Client: The target is gamma-glutamylcyclotransferase: MGYWGYFVVGRAERPLAELEALAGAGDMTLRQSAPGGWQVWEFPGGDGDVGNMNDLAGQTGAPALFGYVMDSDCVVVEAAAPESGAWTTCLARTAMAGYLGAERDGLTLEDYFLEPRDAAERAVAWAAEAGCAANAGELAEVLADDPGSGPGPGAGAEAGAGGAPGLGADSGPVAENLFFRFLDRLGVVPL

The starting minibinder is: RRAAIFLLLARIFARAGDDKRALRALYQYLRAVKVERPDDYDESMEELAEAIEERLKELDDDD

Where do they meet?

Consultant: The binder's first helix lies against the target's strand residues Tyr6, Phe66, Tyr68 and Val76 and its helical residues Met96, Leu100 and Tyr112. Acidic Asp49 and Glu78 border this hydrophobic surface. All structures and binding effects here are model predictions, so experiments might disagree.

Client: Binder Ile12 touches target Glu78, and binder Arg15 forms a salt bridge with Asp49. Are Ile12→Val and Arg15→Tyr favourable together?

Consultant: Neither favourable nor unfavourable; the prediction is neutral, so the starting design stays. Val12 keeps Glu78 and adds Thr88. Tyr15 loses the bridge, but its backbone hydrogen-bonds to target Asn54, which may compensate.

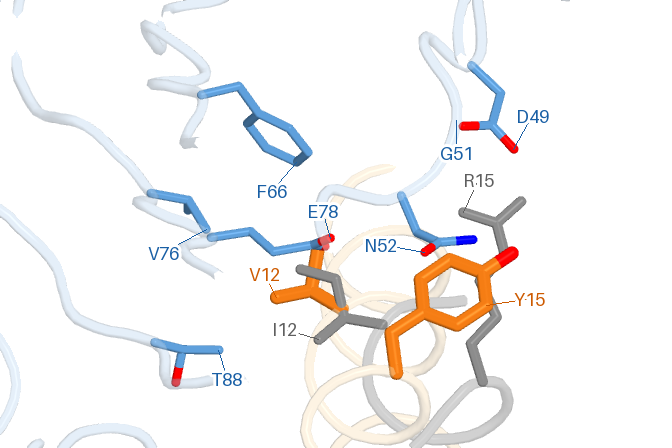
Ile12→Val and Arg15→Tyr near Asp49, Asn52 and Glu78, with old side chains gray, new ones orange and target residues blue. Here and below, any dashes link polar atoms that lie close in one sampled model; the discussion ignores those that don't recur across predictions.

Client: Binder Leu9 rests on target Tyr112 and Phe113, and binder Phe13 on Tyr112. Do Leu9→Phe and Phe13→Tyr make it stick better?

Consultant: No, predicted binding is worse, and the binder cannot be placed reliably. A ring at position 9 may be too bulky, though the edits aren't separated.

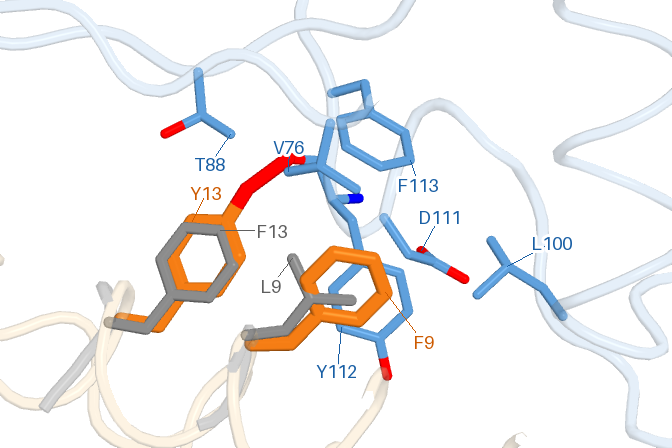
Leu9→Phe and Phe13→Tyr near target Leu100, Tyr112 and Phe113.

Client: Binder Leu8 nestles among target Tyr6, Phe66, Tyr68 and Val76, with Ile12 against Glu78. Do Leu8→Ala and Ile12→Asp enhance affinity?

Consultant: No, predicted affinity is greatly diminished, with no trustworthy binding position. Alanine probably leaves a hydrophobic hollow unfilled, and aspartate may repel Glu78.

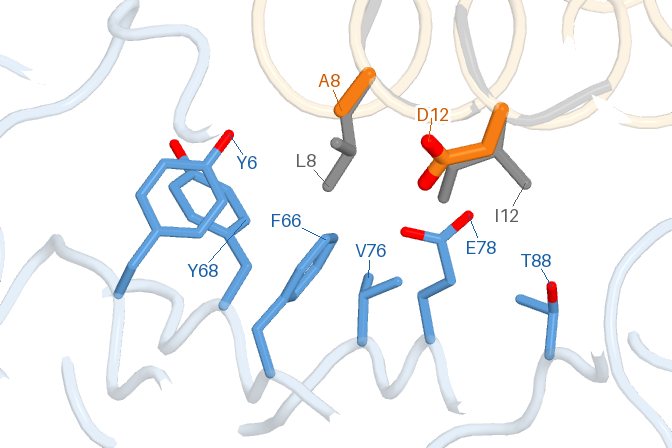
Leu8→Ala and Ile12→Asp, overlaid on the earlier design's pose, near target Phe66, Tyr68 and Glu78.

Client: Binder Ala4 only grazes target Gly46, Asp47 and Tyr68. Is Ala4→Pro worth pursuing?

Consultant: Yes, it is predicted to bind better and becomes the best design so far. Pro4 grazes the same residues, while target Tyr112 trades binder Phe6 for Ala25. The contacts explain little; proline may steady the helix's first turn.

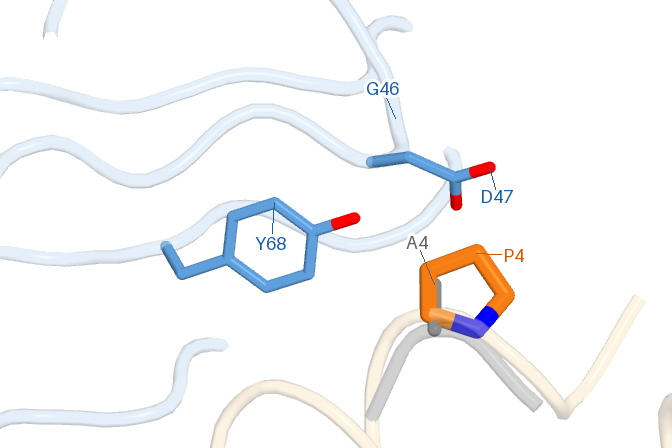
Ala4→Pro beside target Gly46, Asp47 and Tyr68.

Client: Binder Arg11 and Arg15 both pair with target Asp49, and Arg11 hydrogen-bonds to Gly48's backbone. Are Arg11→Gln and Arg15→Asn favourable?

Consultant: Strongly unfavourable in the prediction, so they are dropped. Gln11 makes no lasting contact, while Asn15 hydrogen-bonds to Asp49 and Asn52. Leaving this acidic loop without either positive charge is the likely cost.

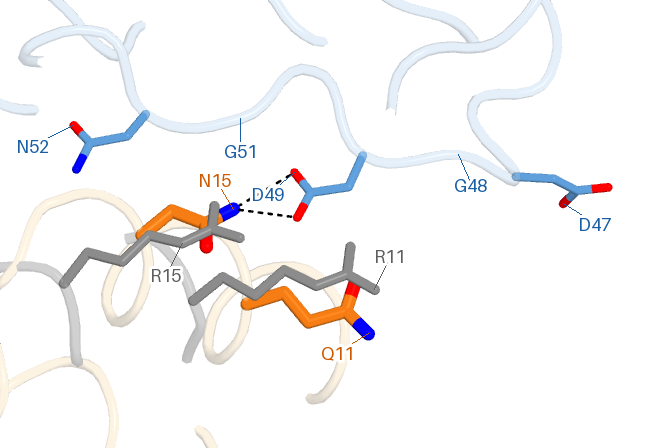
Arg11→Gln and Arg15→Asn near target Gly48, Asp49 and Asn52.

Client: Binder Leu7 brushes target Asp47, close to Arg11's hold on Gly48 and Asp49. Do Leu7→Val and Arg11→Tyr improve binding?

Consultant: No, modelled binding is much worse, and the binder's placement is uncertain. Tyrosine cannot replace the salt bridge, and valine suits helices less well than leucine; either could contribute.

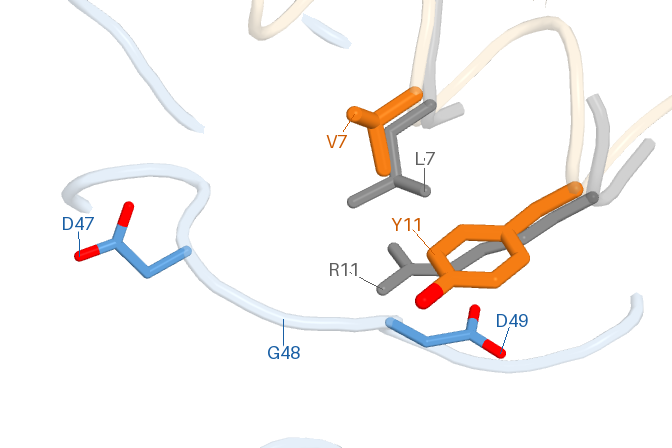
Leu7→Val and Arg11→Tyr near target Asp47, Gly48 and Asp49.

Client: Binder Ala16 has no stable target contact, and Arg24, in the second helix, skims target Asp111 and Tyr112. Do Ala16→Arg and Arg24→Met enhance affinity?

Consultant: Yes, predicted affinity is enhanced, and both join Pro4 in the best design so far. Arg16 forms a salt bridge with Glu78, hydrogen-bonds to Thr88 and lies against Ala86 and Trp87. Met24 remains peripheral. Arginine's reach is a plausible cause, though it isn't isolated here.

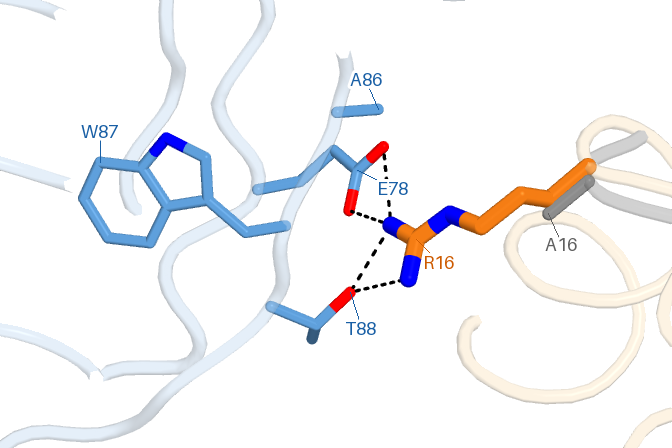
Ala16→Arg near target Glu78, Ala86, Trp87 and Thr88.

Client: Binder Ile12 meets target Glu78, and the binder's loop residue Arg37 just reaches Asp47. Are Ile12→Val and Arg37→Ala worth pursuing?

Consultant: Not for binding, which is predicted to be about unchanged, so neither is kept. Val12 still touches Glu78, and Ala37 loses contact. Valine seems sufficient, and Arg37 probably adds little.

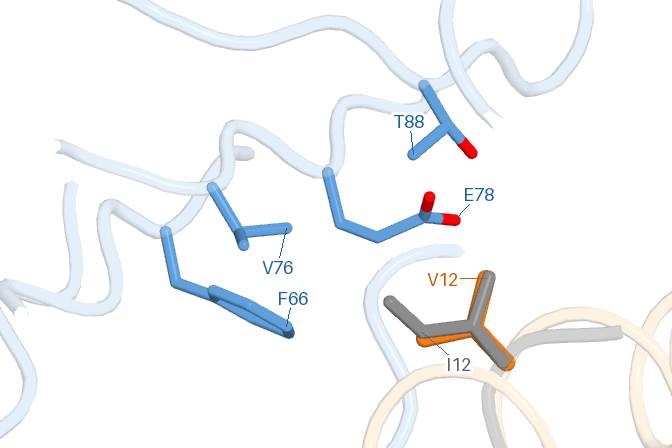
Ile12→Val near target Phe66, Val76, Glu78 and Thr88.

Client: Binder Phe13 and Ala25 both touch target Tyr112, Ala25 also through a backbone hydrogen bond. Are Phe13→Met and Ala25→Glu favourable?

Consultant: They are predicted to be very unfavourable. Both still touch Tyr112, and Glu25 gains a salt bridge with target Arg104, although binder Arg2 loses one with Asp105. The contacts hardly explain so large a drop; losing the ring or crowding Tyr112 might.

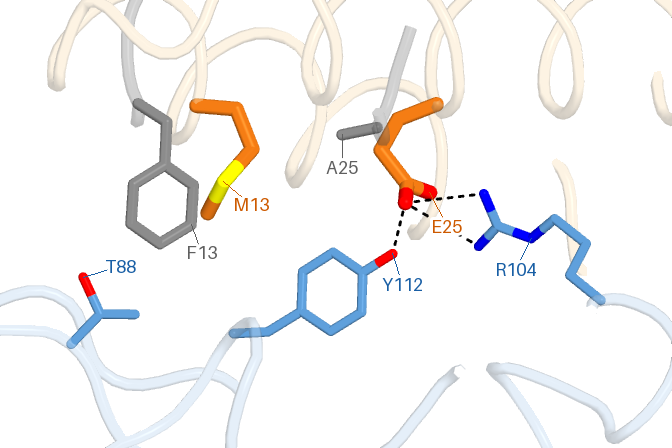
Phe13→Met and Ala25→Glu near target Thr88, Arg104 and Tyr112.

Client: Binder Arg16 engages target Glu78, Ala86, Trp87 and Thr88. Does Arg16→Gln make it stick better?

Consultant: No, predicted binding worsens, so Arg16 stays. Gln16 hydrogen-bonds to Glu78 and Thr88 and touches Ala86, but loses the salt bridge and Trp87. This lone edit suggests that arginine's charge, length or both matter.

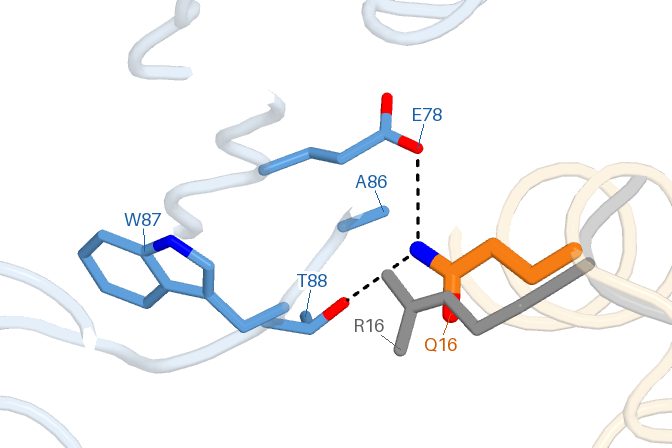
Arg16→Gln near target Glu78, Trp87 and Thr88.

Client: Binder Phe6 leans on target Leu100 and Leu107, and Leu9 on Tyr112 and Phe113. Do Phe6→Trp and Leu9→Ile enhance affinity?

Consultant: No, computed affinity is diminished. Trp6 keeps Leu100 and swaps Leu107 for Ala102 and Tyr112, while Ile9 keeps its partners. Binder Arg2 loses its bonds to Leu100 and Asp105, so the altered shapes may nudge the helix.

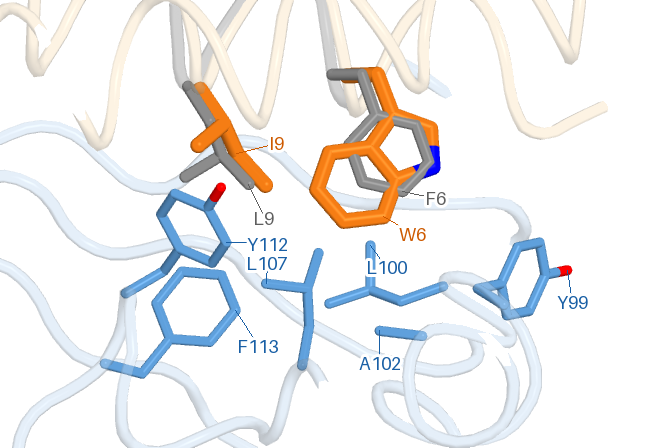
Phe6→Trp and Leu9→Ile near target Leu100, Leu107, Tyr112 and Phe113.

Client: With binder Phe6 on those leucines and Arg15 paired with target Asp49, are Phe6→Ser and Arg15→Lys worth pursuing?

Consultant: No, that variant is expected to bind worse. Lys15 preserves the salt bridge, while Ser6 leaves the leucines and hydrogen-bonds to target Glu103. Lost hydrophobic packing is the likelier cause.

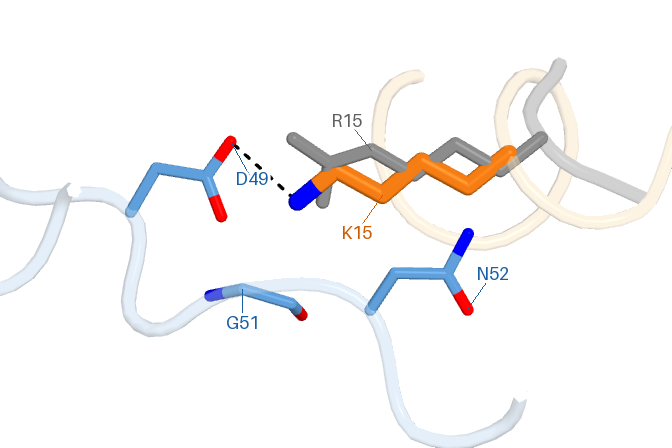
Arg15→Lys near target Asp49, Gly51 and Asn52.

Client: Are Phe6→Asp and Arg11→Gln favourable, where the binder currently meets target Leu100 and Leu107, and Gly48 and Asp49?

Consultant: Unfavourable, according to the prediction. Neither new residue holds on to the target. Aspartate is probably a poor partner for leucines, and glutamine lacks the charge to pair with Asp49.

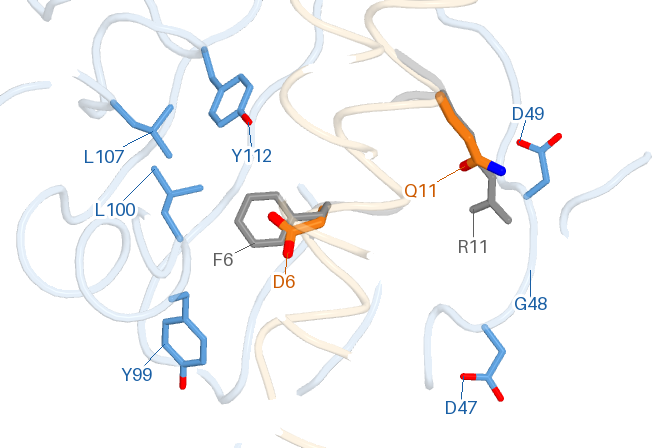
Phe6→Asp and Arg11→Gln near target Asp49, Leu100 and Leu107.

Client: Binder Arg1 touches target Trp4 and pairs with Asp47, while binder Arg31 pairs with Asp105. Do Arg1→Phe and Arg31→Tyr improve binding?

Consultant: No, predicted binding is far worse. Neither ring finds a steady partner. The lost salt bridges probably matter, though their shares are unknown.

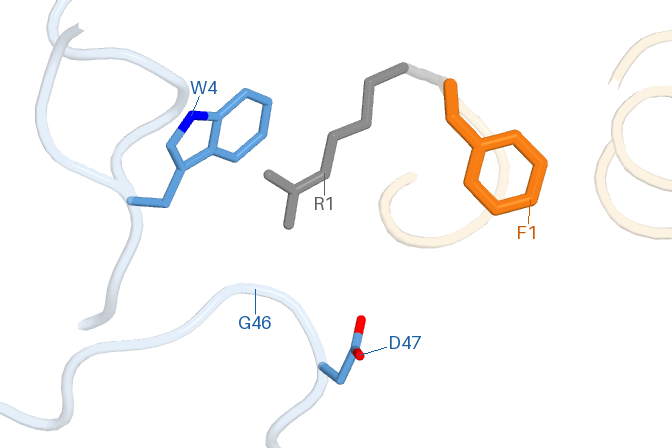
Arg1→Phe near target Trp4, Gly46 and Asp47.

Client: Binder Ile5 contacts target Met70, Val76, Met96 and Leu100, and Phe13 rests on Tyr112. Do Ile5→Leu and Phe13→Tyr enhance affinity?

Consultant: Yes, modelled affinity is enhanced, and both are kept. Leu5 exchanges Val76 for Tyr99, and Tyr13 adds a hydrogen bond to Tyr112's backbone. Either may help. Tyr13's presence here also suggests that Leu9→Phe caused the earlier pair's decline.

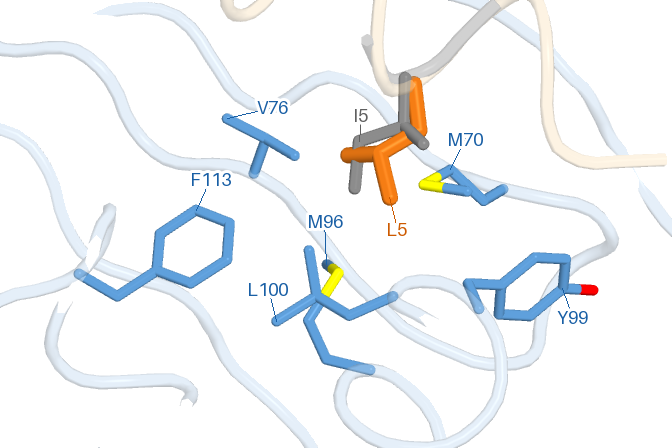
Ile5→Leu near target Met70, Val76, Met96, Tyr99 and Leu100.

Client: Which design is best overall?

Consultant: The one carrying Ala4→Pro, Ile5→Leu, Phe13→Tyr, Ala16→Arg and Arg24→Met. It is predicted to bind far better than the start, with a confidently modelled interface: RRAPLFLLLARIYARRGDDKRALMALYQYLRAVKVERPDDYDESMEELAEAIEERLKELDDDD

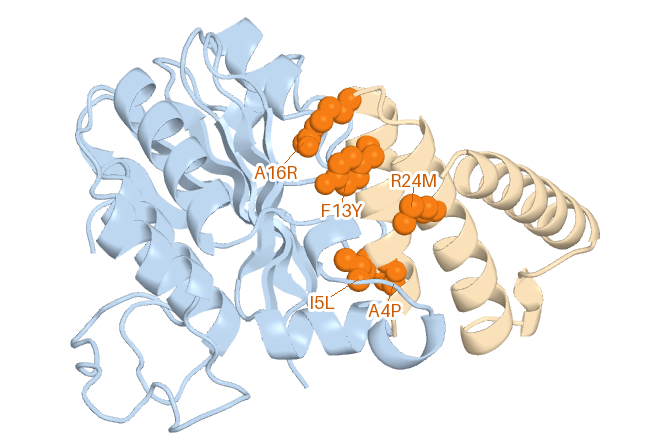
The whole final complex, with the target pale blue, the binder pale orange and side chains that differ from the start as orange spheres.

Client: What does this target want from a binder?

Consultant: The predictions favour a hydrophobic helix face edged with positive charge. On the binder, that means Leu5 against target Met96 and Leu100, Phe6 against Leu100 and Leu107, Leu8 against Phe66 and Tyr68, and Leu9 and an aromatic residue at 13 against Tyr112. Proline suits position 4, and isoleucine or valine suits 12.

Around that core, they favour Arg11 at the target's Asp49 loop, Arg16 towards Glu78, Trp87 and Thr88, and keeping Arg1 and Arg31. Position 15 seems more tolerant. They disfavour shrinking or enlarging the core residues, placing acids at 6, 12 or 25, and removing the charge at 11 or 16. Most edits come in pairs, so those preferences are inferences, with Pro4 and Arg16 the best supported.